# Minibinder mutations against a polymerase family A palm domain protein

The target was a DNA-directed DNA polymerase family A palm domain-containing protein from Pseudomonadota, or possibly one domain of it.

Target sequence: MLADIHTDDLAAAVRYALETTRATTVCPFHDDVIVRIGDDAAESHAFERAKRIVKSDGTKWDKEALRGELSRQLGAAADGRCPKCDPKASRP

Starting minibinder: SLSKKEKREMRRELRKILRSAKRLYRIVRRMEKGKYSKKELMEAFNDLLRIMRELRKLKNKYPPSSISEKAKNISGMLDLIMNRIRKLQ

Folding the sequences together gives this model.
Amino acid sequence: MLADIHTDDLAAAVRYALETTRATTVCPFHDDVIVRIGDDAAESHAFERAKRIVKSDGTKWDKEALRGELSRQLGAAADGRCPKCDPKASRP
Amino acid sequence: SLSKKEKREMRRELRKILRSAKRLYRIVRRMEKGKYSKKELMEAFNDLLRIMRELRKLKNKYPPSSISEKAKNISGMLDLIMNRIRKLQ
Repeated sequence: MLADIHTDDLAAAVRYALETTRATTVCPFHDDVIVRIGDDAAESHAFERAKRIVKSDGTKWDKEALRGELSRQLGAAADGRCPKCDPKASRP
Repeated sequence: SLSKKEKREMRRELRKILRSAKRLYRIVRRMEKGKYSKKELMEAFNDLLRIMRELRKLKNKYPPSSISEKAKNISGMLDLIMNRIRKLQ
């Protein structure tokens, strides 16, 4: 059986929710760059998906913990572009 | 609510974004039918991201009641382009 998508890692749960709803995407050419698409509906769907992820003990994550981690990852993601692909677009 | 002038400007801005999306779609279609470099695919991906960002900015500029339907149609096209680019990876 393929690996369990459940996790006891809050950051991994949130990353899965953000990526699978396409609220974020990983740059296909720089896998260390996560790009925030900026689709508000996708971000809302990511929160709803994250609420459904269960830990290894079968319990769900705390809603406020999910909100905090979602905010952190969205804030850390590159805003709408990969700076490594387009250095001019990333200039201040 | 939006004035007649504001509605005309909004529609002009949406048409500009739609033209950019259509041009990118044609570029990706040509890639699917022929040869392309990794650099060309990278440029298409980042051009898609730029267009998505431009649409987001426009959606923030106008009331949702005025812009949501047209923006939704463009968003659907951009999502289809994303899917096509991902298949080329």

Binding was never measured, and every structure and outcome described here is a computed prediction.

## Round 1: N83Y

The model suggested that N83Y lowered affinity for the target. Binder Asn83, in helix 3, had hydrogen-bonded to target Arg22, whereas the tyrosine variant could not be placed reliably on the target. The bulky ring may have been unable to stand in for the small amide. The starting sequence remained the working design.

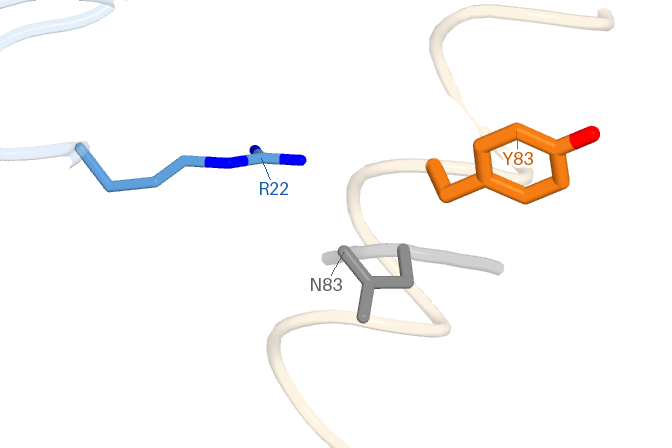
N83Y near target Arg22, with the old side chain in gray, the new one in orange and the target in blue. Dashes in these pictures mark polar contacts in a single prediction; some don't hold up in repeat predictions, and the text doesn't count them.

## Round 2: Q89N

With Q89N in place, predicted binding rose. The binder's terminal Gln89 had rested against target Pro28, and Asn89 hydrogen-bonded to that residue's backbone, suggesting that the shorter amide was better positioned. Binder Phe45 also exchanged contact with target Thr25 for Phe29. Q89N entered the working design.

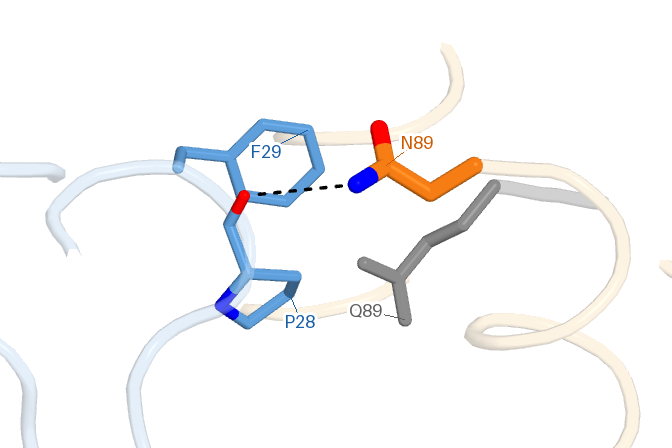
Q89N beside target Pro28 and Phe29.

## Round 3: M52K

The computed effect of M52K was reduced target engagement. Like the methionine before it, Lys52 in binder helix 2 lay against target Ile37, but the salt bridge between binder Asp79 and target Arg22 disappeared. A charged side chain was probably a poorer partner for nonpolar isoleucine. Met52 was kept.

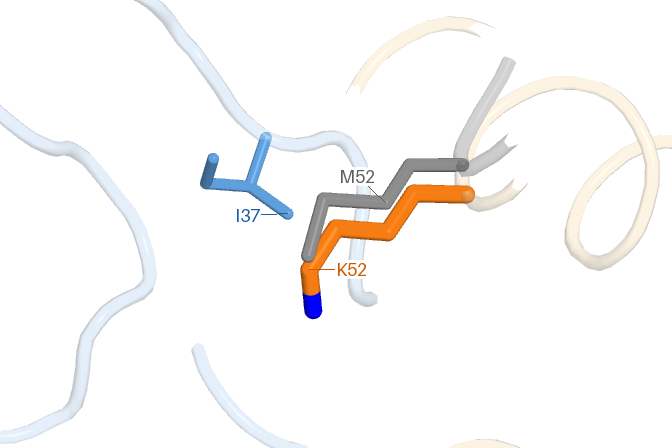
M52K next to target Ile37.

## Round 4: M42R/F45I

With M42R/F45I, the target was expected to be held far more weakly. In binder helix 2, Met42 had touched target Phe29 and Cys85, while Phe45 had covered target Cys27, Pro28 and Phe29. The variant had no dependable binding position. Disruption of this nonpolar cluster was a likely cause, though the round could not separate the two mutations. Both were dropped.

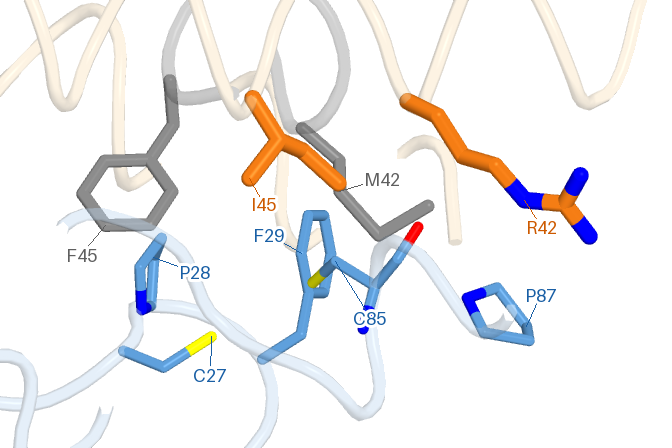
M42R/F45I with target Cys27, Pro28, Phe29, Cys85 and Pro87.

## Round 5: L49A/R56I

Under L49A/R56I, recognition of the target was predicted to deteriorate sharply. Binder Leu49, in helix 2, had nestled against target Val35 and Arg81. Binder Arg56, further along that helix, had touched target Gly38 and formed a salt bridge with target Asp79. The model found no convincing arrangement for the variant, and lost packing, lost charge pairing or both might have been responsible. Neither mutation was kept.

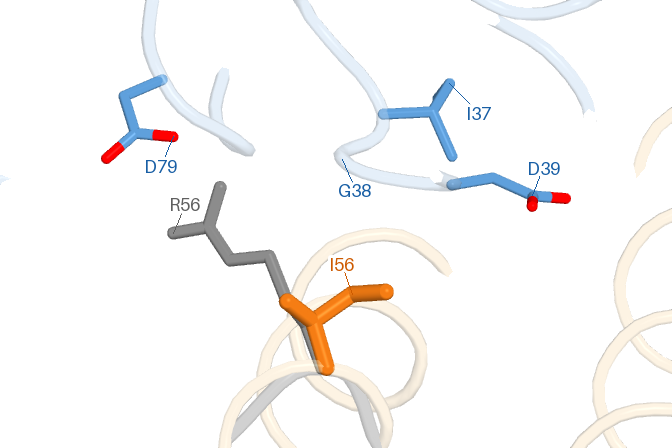
R56I near target Ile37, Gly38, Asp39 and Asp79, with the variant laid onto the earlier design's pose.

## Round 6: N83Y

The model suggested that N83Y, now made in the design carrying Asn89, left affinity far lower. It again removed the asparagine that hydrogen-bonded to target Arg22, and again the binder's placement became uncertain. Tyrosine appeared to suit this site in neither background, and Asn83 stayed.

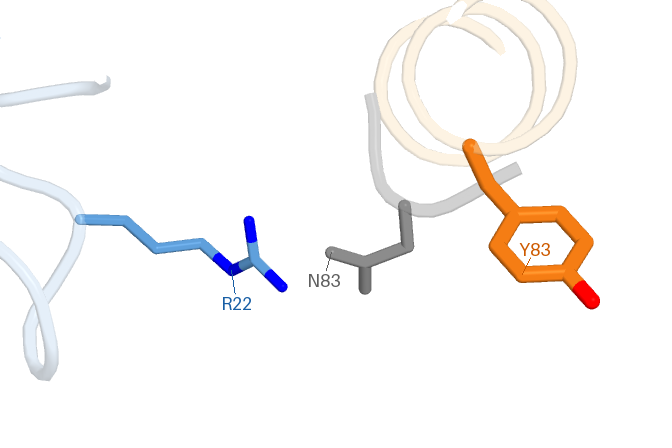
N83Y beside target Arg22.

## Round 7: R53S

With R53S in place, modelled binding fell. Arg53, in binder helix 2, had leaned on target Gly80 and hydrogen-bonded to its backbone, although it sat near the like charge of target Arg81. Serine removed that charge but made no lasting contact, probably because it was too short to reach. The mutation was discarded.

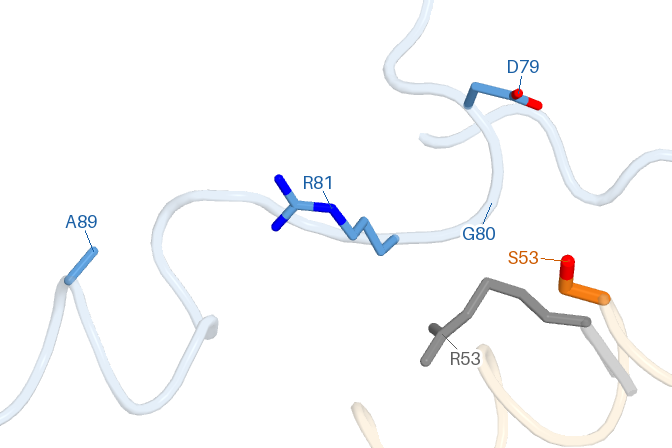
R53S with target Asp79, Gly80, Arg81 and Ala89.

## Round 8: R86P

R86P reduced predicted engagement relative to the working design. Arg86, in binder helix 3, had hydrogen-bonded to target Thr25 and the backbone of target Val26, whereas Pro86 only rested against target Pro28. Proline cannot donate those bonds and may also have distorted the helix. Arg86 was retained.

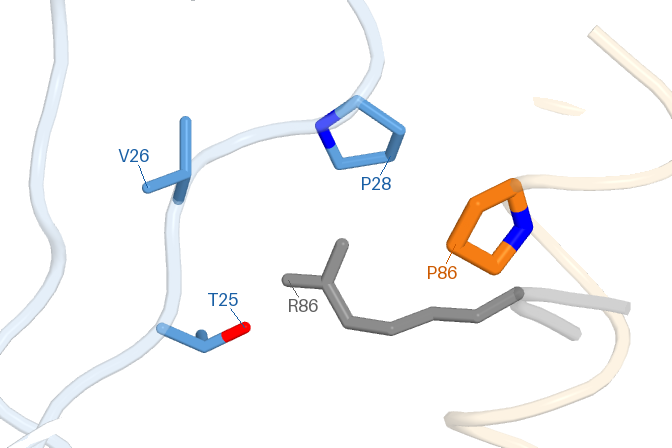
R86P near target Thr25, Val26 and Pro28.

## Round 9: F45L

A binder carrying F45L was expected to hold the target much more weakly. Binder Phe45 had spanned target Cys27, Pro28 and Phe29, and with leucine no trustworthy complex emerged. Since leucine is also hydrophobic, the site seemed to need the broad aromatic ring, a reading consistent with the isoleucine in round 4. Phe45 stayed.

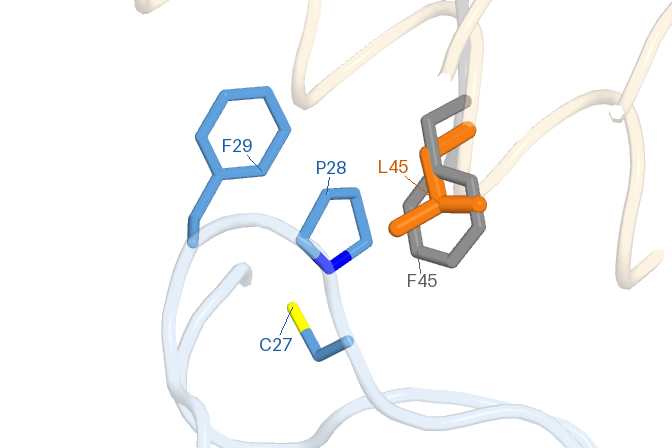
F45L facing target Cys27, Pro28 and Phe29.

## Round 10: L49A

With L49A alone, predicted recognition deteriorated greatly. Binder Leu49 had filled the space against target Val35 and Arg81, and the alanine variant could not be positioned with any certainty. A methyl group probably left a gap. This mutation was enough to account for round 5, leaving the effect of R56I unknown. Leu49 was kept.

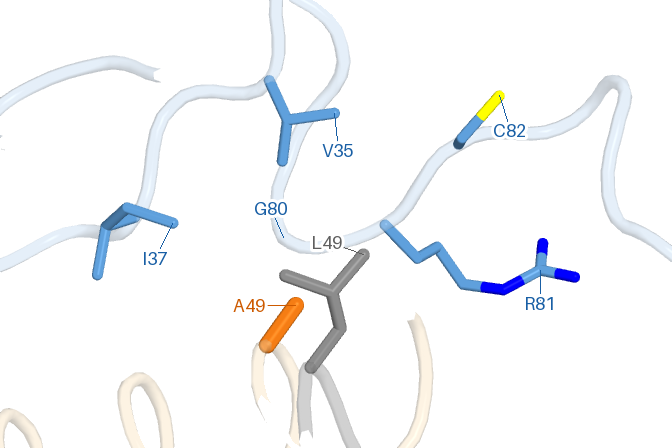
L49A among target Val35, Ile37, Gly80, Arg81 and Cys82.

## Round 11: R53Q

The model suggested that R53Q raised affinity. Binder Gln53 preserved arginine's contact with target Gly80, but its hydrogen bond went to the backbone of target Ile37 instead. Glutamine plausibly relieved repulsion from target Arg81 while keeping the reach that serine lacked. R53Q joined the working design.

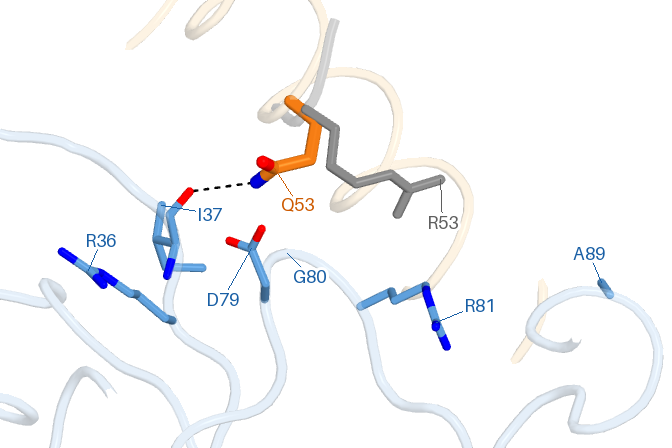
R53Q with target Arg36, Ile37, Asp79, Gly80, Arg81 and Ala89.

## Round 12: L49F

With L49F in place, computed binding fell steeply. Leucine's fit against target Val35 and Arg81 gave way to a complex the model could not settle. Taken with the alanine result, this suggested a space of limited size that phenylalanine overfilled. The working design was unchanged.

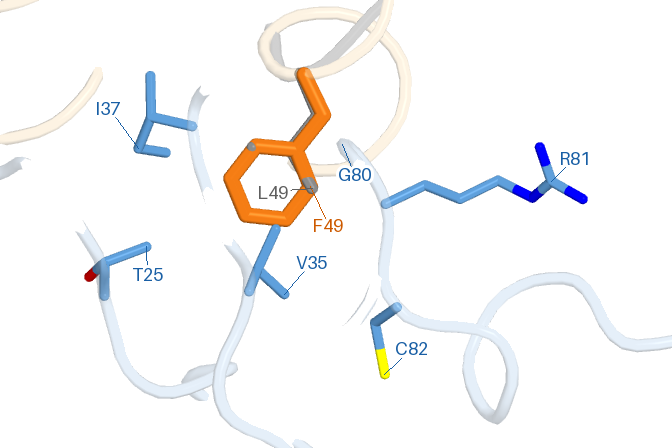
L49F among target Thr25, Val35, Ile37, Gly80, Arg81 and Cys82.

## Round 13: R56A

The predicted effect of R56A was improved engagement. Arginine's contact with target Gly38 and salt bridge with target Asp79 were replaced by alanine touching target Asp39. Binder Gln53 gained a hydrogen bond to target Asp79, and binder Asn60 bonded to the backbone of target Gly38 and Asp40. Meanwhile, binder Asn46 and Gln53 lost their packing against target Cys85 and Gly80, respectively.

The small side chain may have let its neighbours form bonds that outweighed the salt bridge. R56A was carried forward.

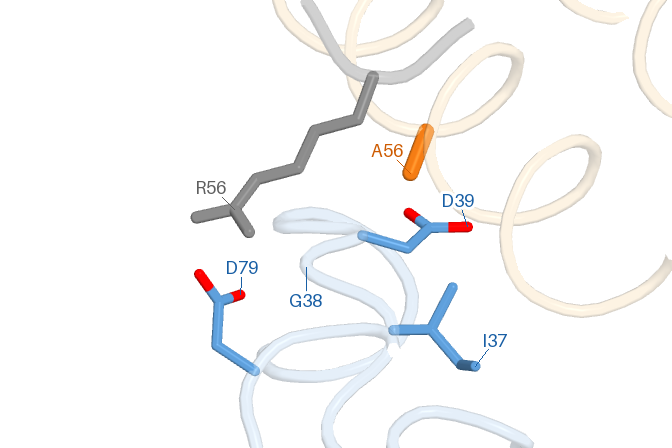
R56A near target Ile37, Gly38, Asp39 and Asp79.

## Round 14: L49Q

With L49Q, the target was expected to be held more weakly. Binder Leu49 had by now contacted target Val35, Gly80 and Arg81. Gln49 kept only Arg81 of these and added a hydrogen bond to the backbone of target Cys82, while binder Gln53 lost its bond to target Asp79. The new polar contact apparently did not repay these losses, and Leu49 stayed.

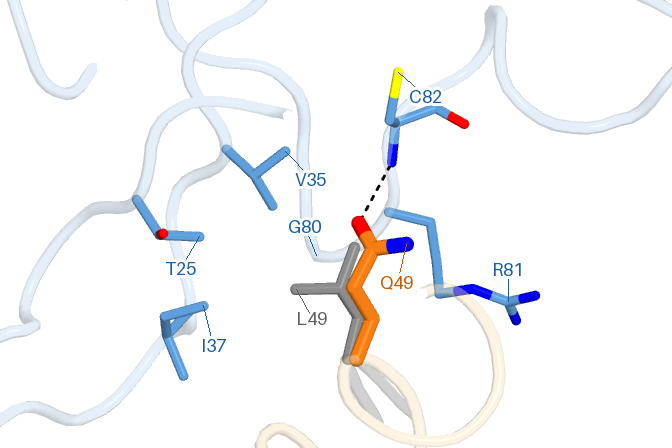
L49Q among target Thr25, Val35, Ile37, Gly80, Arg81 and Cys82.

## Round 15: Y25E/D79L

Under Y25E/D79L, recognition was predicted to improve. Binder position 25, in helix 1, had no persistent contact with the target as either tyrosine or glutamate. In helix 3, binder Asp79 had formed a salt bridge with target Arg22, and Leu79 lay against that arginine instead, perhaps along its nonpolar stem. Binder Ile85 also gained contact with target Phe29.

Added packing could explain the gain, but neither mutation was tested alone. Both entered the working design.

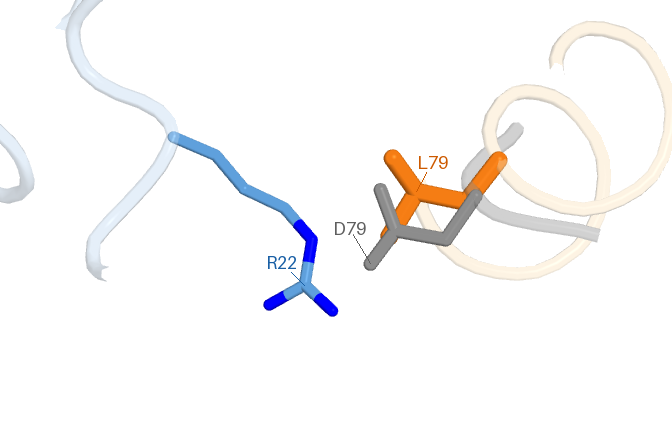
D79L beside target Arg22.

## Round 16: Q53Y

The model suggested that Q53Y left affinity lower. Binder Gln53 had hydrogen-bonded to target Asp79 and the backbone of target Ile37, whereas Tyr53 only pressed against target Gly80. Binder Ala56 gained contact with target Ile37 and Gly38, and binder Ile85 lost target Phe29. The extra packing seemed a poor exchange for glutamine's hydrogen bonds, so Gln53 remained.

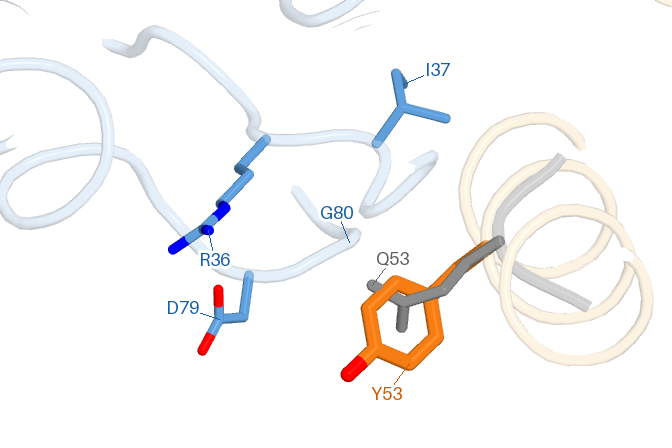
Q53Y with target Arg36, Ile37, Asp79 and Gly80.

## Final design: Y25E/R53Q/R56A/D79L/Q89N

The best design came from round 15. It was predicted to bind far better than the starting minibinder, and its interface was modelled with confidence.

Final sequence: SLSKKEKREMRRELRKILRSAKRLERIVRRMEKGKYSKKELMEAFNDLLRIMQELAKLKNKYPPSSISEKAKNISGMLLLIMNRIRKLN

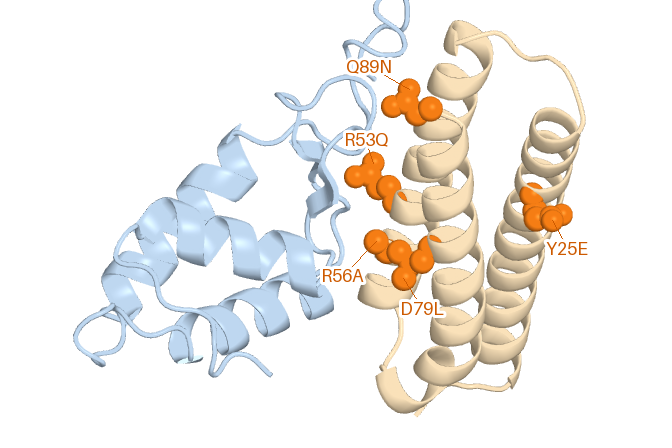
The whole final complex, with the target in pale blue, the binder in pale orange and side chains that differ from the start as orange spheres.

The predictions favored a nonpolar core on binder helix 2: aromatic Phe45 against target Cys27, Pro28 and Phe29, medium-sized Leu49 against target Val35 and Arg81, and uncharged Met52 against target Ile37. Binder Leu41 and Met42 also met target Phe29, though neither was tested alone. Further along, the model preferred a neutral amide with enough reach at binder position 53 and a small residue at 56. Nearby, binder Lys59 paired with target Asp39, and binder Asn60 bonded to the target backbone.

In binder helix 3 and the tail, the predictions favored Asn83 near target Arg22, Arg86 bonding to target Thr25 and Val26, and Asn89 bonding to the backbone of target Pro28. Binder Leu79 was favored in combination with Glu25.

On the binder, they argued against replacing the ring at 45 with an aliphatic side chain, making 49 smaller, bulkier or polar, and placing lysine at 52. Serine, tyrosine or arginine in place of glutamine at 53, tyrosine at 83 and proline at 86 were also disfavored.